# Side-chain replacements in a minibinder against Bordetella EnvC

The starting design is a 93-residue minibinder whose second and third helices lie against strands and loops of the target, the murein hydrolase activator EnvC from Bordetella.

Target sequence: MRGAVIGRFGKAREGGGQWRGLFIRSDSGSPVKAIASGRVVFSEWMRGFGNLLIVDHGDAYLSIYGNNDSLLKQVGQAVDGGETIATVGNTGGNPESGLYFEIRHKGNPIDPLSWASLK

Starting binder: QSPMEILLSNPITRTFYYIAQIYFEAYEKGSEKGLYTASELEKDIKREFKQYKKMMVKEVKRTGTIASKIFLFLLKQYYGKLQGRIEELKKEE

Helix 2 covers a hydrophobic surface that includes target Phe42, Met46 and Phe49, and forms salt bridges on either side of it. Helix 3 presents acidic side chains to target Arg47. All structures and effects on binding here are computed estimates, and none has been measured. Each trial makes one replacement in the baseline, the best design up to that point.

## 1. p.Glu25Tyr

Binder Glu25, in helix 2, rests against target Arg20 and forms salt bridges with it and with target Arg104. Tyrosine gives a predicted loss and is not kept. The variant cannot be placed reliably on the target, but a neutral ring presumably forfeits the attraction to both arginines.

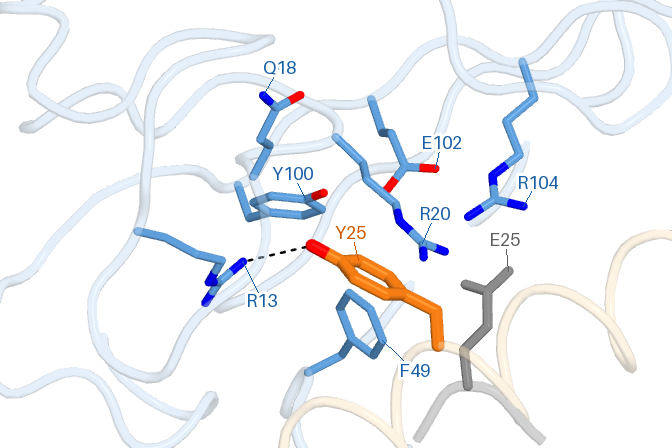
The p.Glu25Tyr site, with the old side chain gray, the new one orange and target residues, including Arg20, Phe49 and Arg104, blue. In every panel, a dashed line is a polar contact in that particular model; the text counts only contacts that most of the models share.

## 2. p.Leu35Arg

Binder Leu35 lies in a loop and only grazes target Arg47. Arginine is predicted to be tolerated, without benefit, so the baseline stands. The new side chain is equally peripheral, which may explain why the like charge costs nothing evident.

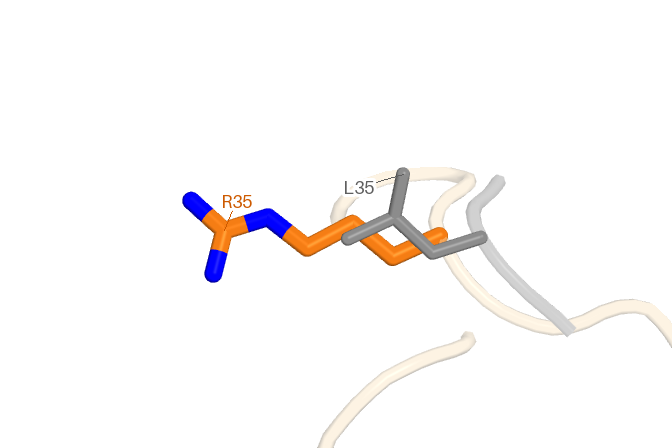
The p.Leu35Arg site, with no target residue near enough to draw.

## 3. p.Tyr18Trp

In helix 2, binder Tyr18 lies against target Leu62, Lys106 and Gly107. Predicted affinity is about level with tryptophan, and tyrosine stays. The larger ring meets target Ala60 and Leu62, apparently trading one set of contacts for another of similar worth.

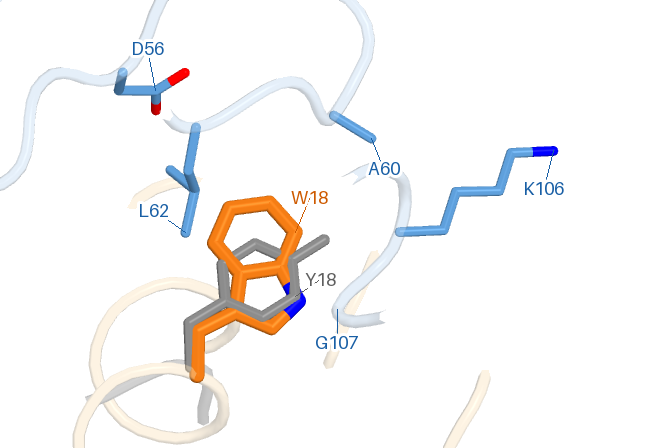
The p.Tyr18Trp replacement among target Ala60, Leu62, Lys106 and Gly107.

## 4. p.Arg14Ile

Binder Arg14, in helix 2, forms a salt bridge with target Asp56. Isoleucine is strongly disfavored by the calculation and is dropped. No dependable bound arrangement emerges, probably because a short hydrocarbon cannot pair with the carboxylate.

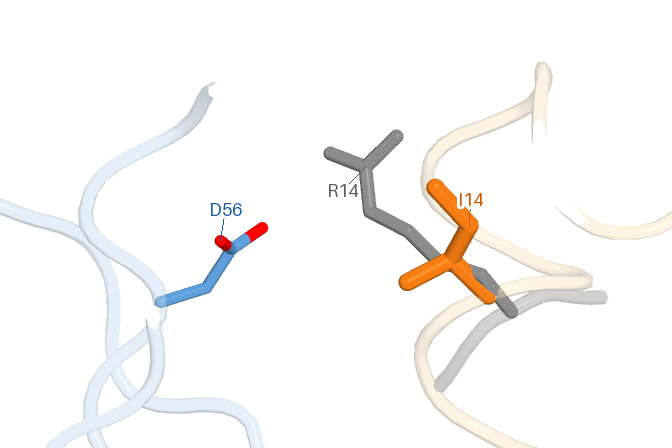
The p.Arg14Ile replacement beside target Asp56.

## 5. p.Lys29His

Binder Lys29, in helix 2, holds its positive charge near that of target Arg13. The predicted effect of histidine is neutral, leaving the baseline unchanged. Histidine just brushes target Arg13 and Gly16, and any repulsion it relieves seems minor.

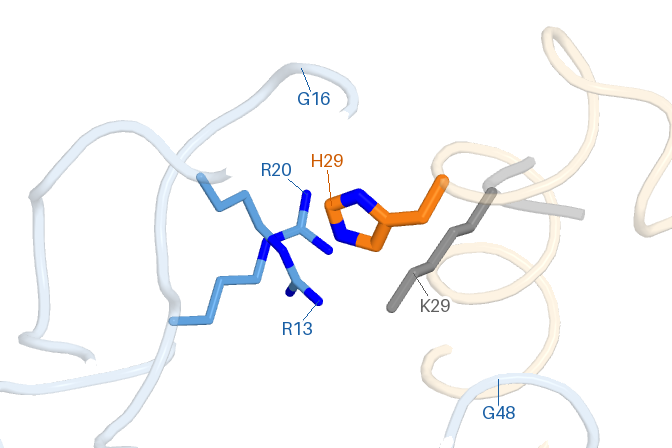
The p.Lys29His replacement with target Arg13, Gly16, Arg20 and Gly48.

## 6. p.Gly30Leu

Binder Gly30, in helix 2, has no consistent contact with the target. Leucine brings a predicted gain and enters the baseline. It lies against target Arg47, whose long side chain offers a surface for nonpolar packing. Leucine also suits a helix better than glycine does, which may contribute.

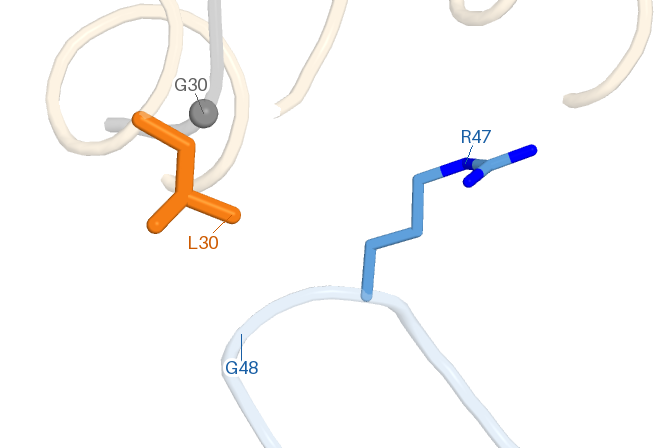
The p.Gly30Leu replacement next to target Arg47 and Gly48.

## 7. p.Glu40Trp

Binder Glu40, in helix 3, sits against target Arg47. Tryptophan is predicted to be severely damaging, so glutamate remains. The variant's position on the target is uncertain. Plausibly the bulky ring both crowds the arginine and removes a complementary charge.

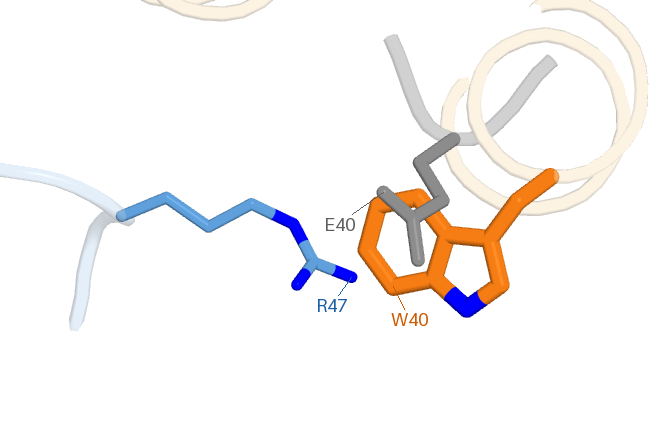
The p.Glu40Trp variant laid onto the baseline's pose, with target Arg47.

## 8. p.Glu25Trp

Binder Glu25 still pairs with target Arg20 and Arg104. With tryptophan, predicted affinity falls, and the baseline holds. The ring reaches target Phe49, but both salt bridges disappear. Binder Ile22 also loses its packing with target Arg104, as does binder Glu40 with target Arg47. Binder Lys29 no longer sits near target Arg13, but that relief and the aromatic contact apparently fail to compensate.

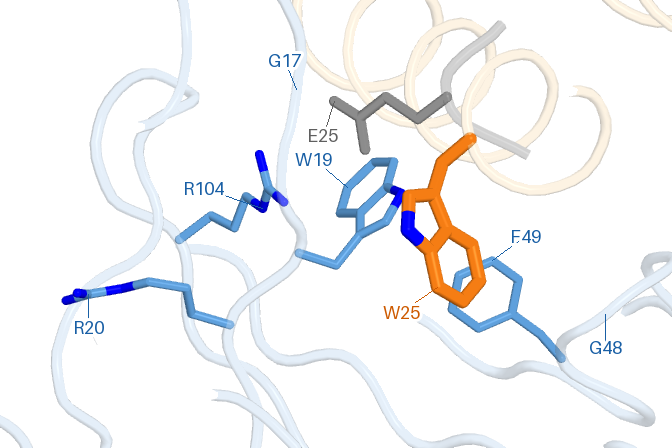
The p.Glu25Trp replacement with target residues including Arg20, Phe49 and Arg104.

## 9. p.Tyr18Leu

The ring of binder Tyr18 spans target Leu62, Lys106 and Gly107. Leucine is disfavored by the calculation and set aside. It contacts target Ile54, Leu62, Ile64 and Arg104, while binder Leu8 meets target Lys106. However, binder Ile22 parts from target Arg104, and binder Glu25 comes near the like charge of target Glu102. Since tryptophan is tolerated here, a broad aromatic side chain may seat the helix better.

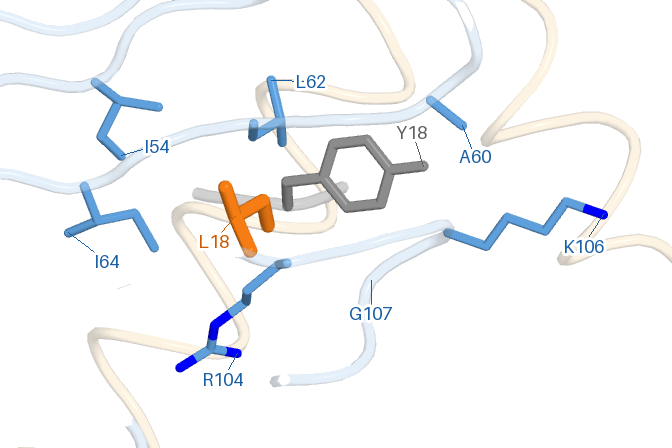
The p.Tyr18Leu replacement amid target Ile54, Leu62, Ile64, Arg104 and Lys106.

## 10. p.Glu25Met

Methionine takes the place of binder Glu25, the partner of target Arg20 and Arg104. The result is a large predicted loss, and glutamate is retained. Methionine touches target Phe49, Glu102 and Arg104 but forms no salt bridge. Binder Tyr17, Ile22 and Ala26 gain contacts with target Gly107, Ile54 and Arg47, respectively, while binder Ile22 and Glu40 lose their packing with target Arg104 and Arg47.

All three uncharged replacements fare worse than glutamate, suggesting that charge matters more here than added packing. The contacts do not explain why methionine costs so much more.

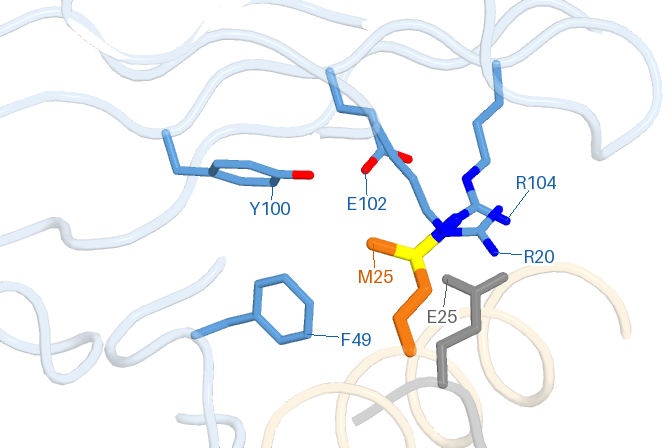
The p.Glu25Met replacement with target Arg20, Phe49, Glu102 and Arg104.

## 11. p.Thr15Arg

Binder Thr15, in helix 2, rests on target Val41. The predicted effect of arginine is negative, so it is not carried forward. It keeps that contact and adds a salt bridge to target Asp56, so the contacts alone do not account for the loss. A long cation may compete with binder Arg14, which already uses that aspartate.

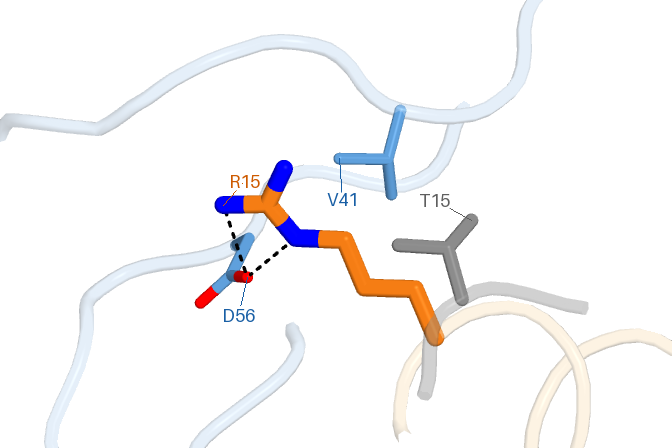
The p.Thr15Arg replacement beside target Val41 and Asp56.

## 12. p.Ala26Gln

In helix 2, binder Ala26 touches target Phe49. Glutamine is predicted to be advantageous and joins the baseline. It preserves that packing and forms a hydrogen bond to the backbone of target Arg47, which likely helps fasten the helix to this target loop.

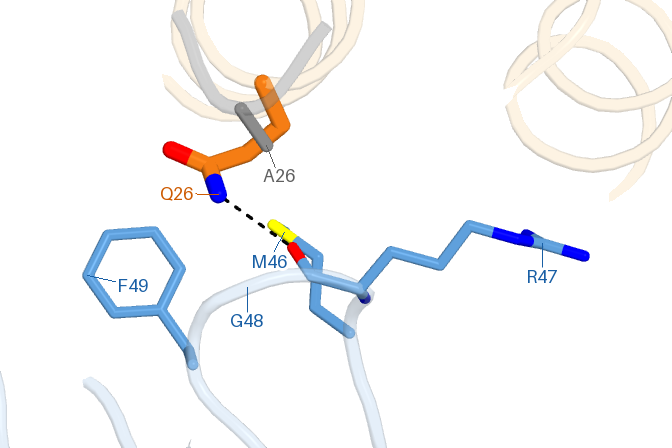
The p.Ala26Gln replacement with target Met46, Arg47, Gly48 and Phe49.

## 13. p.Leu30Glu

Binder Leu30 leans on target Arg47. Predicted affinity falls with glutamate, and leucine stays. Instead of pairing with the arginine, glutamate merely skims target Gly48. Binder Gln26 and Glu40 lose their hydrogen bond and packing, respectively, with target Arg47, and binder Tyr18 loses target Lys106. This position appears to need nonpolar bulk more than an opposite charge.

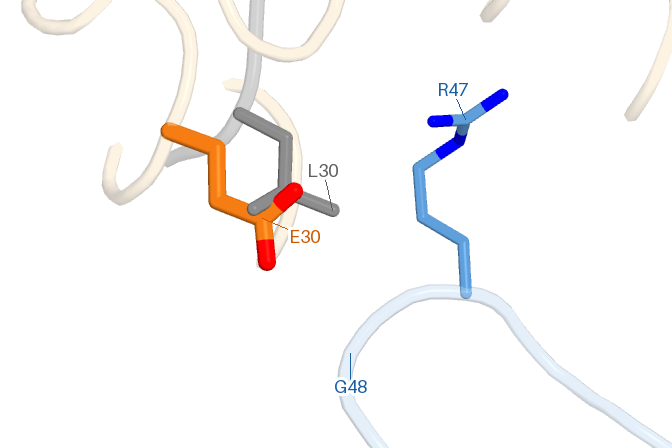
The p.Leu30Glu replacement near target Arg47 and Gly48.

## 14. p.Thr15Asn

Asparagine replaces binder Thr15, which contacts target Val41. There is a large predicted gain, and this variant becomes the baseline. Asparagine retains the valine contact and forms a hydrogen bond to target Asp56, while binder Gln51 now meets target Val75. Unlike arginine, the short neutral amide can probably share the aspartate with binder Arg14 without crowding or repelling it.

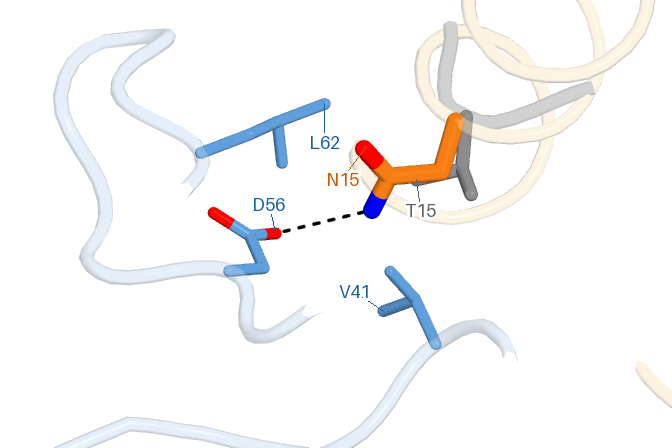
The p.Thr15Asn replacement with target Val41, Asp56 and Leu62.

## 15. p.Gln51Phe

Binder Gln51, in helix 3, lies against target Val75. Phenylalanine is predicted to be damaging and is not adopted. It touches the same valine, so the contacts offer no explanation, although a rigid ring may fit less easily than a flexible polar chain.

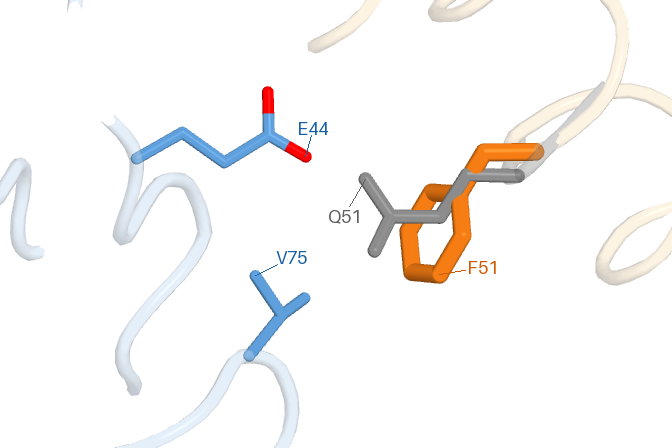
The p.Gln51Phe replacement with target Glu44 and Val75.

## 16. p.Lys29Gln

In this baseline, binder Lys29 is close to the positive charge of target Arg20. Glutamine leaves predicted affinity essentially unchanged, so lysine remains. The amide makes only glancing contact with that arginine. As with histidine, removing the charge seems to matter little.

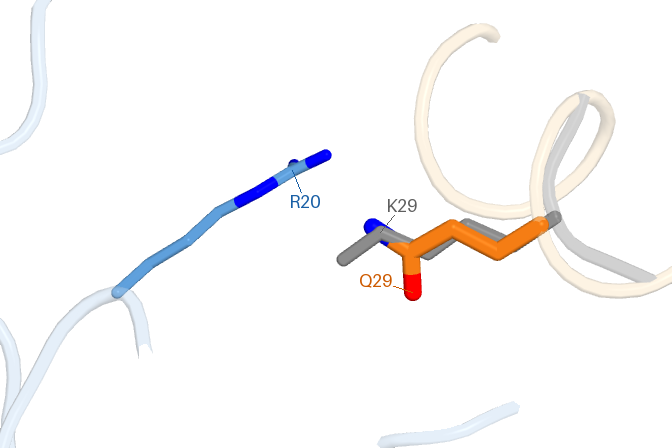
The p.Lys29Gln replacement near target Arg20.

## 17. p.Gln1Met

Binder Gln1, in the N-terminal loop, makes no lasting contact with the target. Methionine yields neither a predicted gain nor a loss, and the baseline is kept. It also fails to engage the target, which likely explains the result.

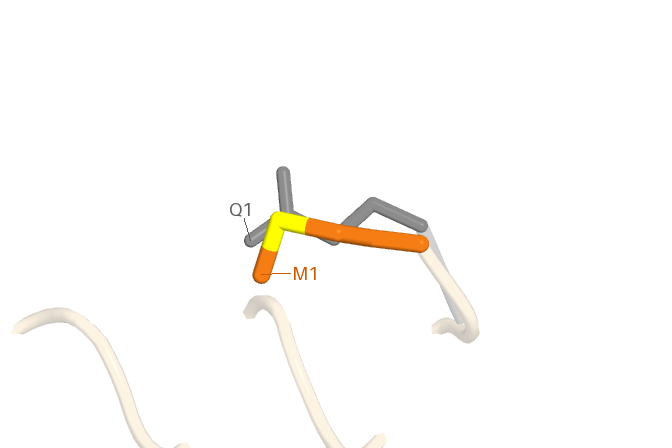
The p.Gln1Met site, with no target residue within drawing range.

## The resulting design

The best design carries p.Thr15Asn, p.Ala26Gln and p.Gly30Leu, all in helix 2. It shows a large predicted gain over the start, and its interface is modelled with confidence.

Final binder: QSPMEILLSNPITRNFYYIAQIYFEQYEKLSEKGLYTASELEKDIKREFKQYKKMMVKEVKRTGTIASKIFLFLLKQYYGKLQGRIEELKKEE

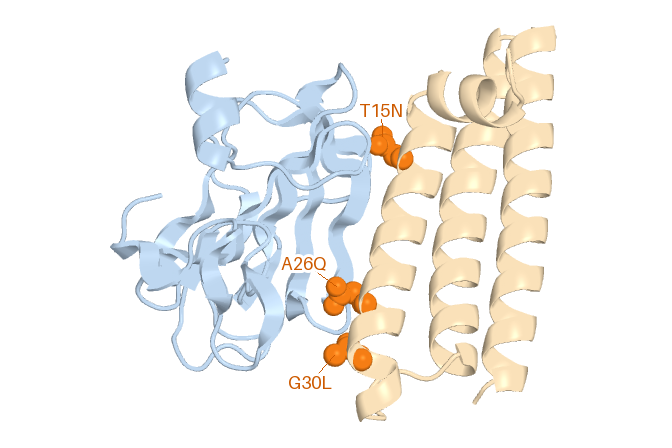
The whole final complex, with the target pale blue, the binder pale orange and the side chains that differ from the start as orange spheres.

## What this target wants from a binder

The predictions favor a helix with a hydrophobic center and well-matched polar groups on either side. Binder Ile19, Ile22 and Tyr23 cover target Phe42, Met46 and Phe49, although no trial tests them. At binder position 18, an aromatic ring is preferred to leucine.

On one side, target Asp56 is best served by binder Arg14 together with a short neutral amide at position 15. On the other, target Arg20 and Arg104 call for glutamate at binder position 25. Around target Arg47, the calculation favors binder Gln26 for a backbone hydrogen bond, Leu30 for packing and Glu40 for a complementary charge.

The predictions argue against trading the charges at binder positions 14, 25 and 40 for hydrophobic bulk. They also disfavor arginine at 15 and glutamate at 30, despite opposite target charges nearby, as well as phenylalanine at 51. Binder positions 1, 29 and 35 tolerate the replacements tried but offer no predicted gain.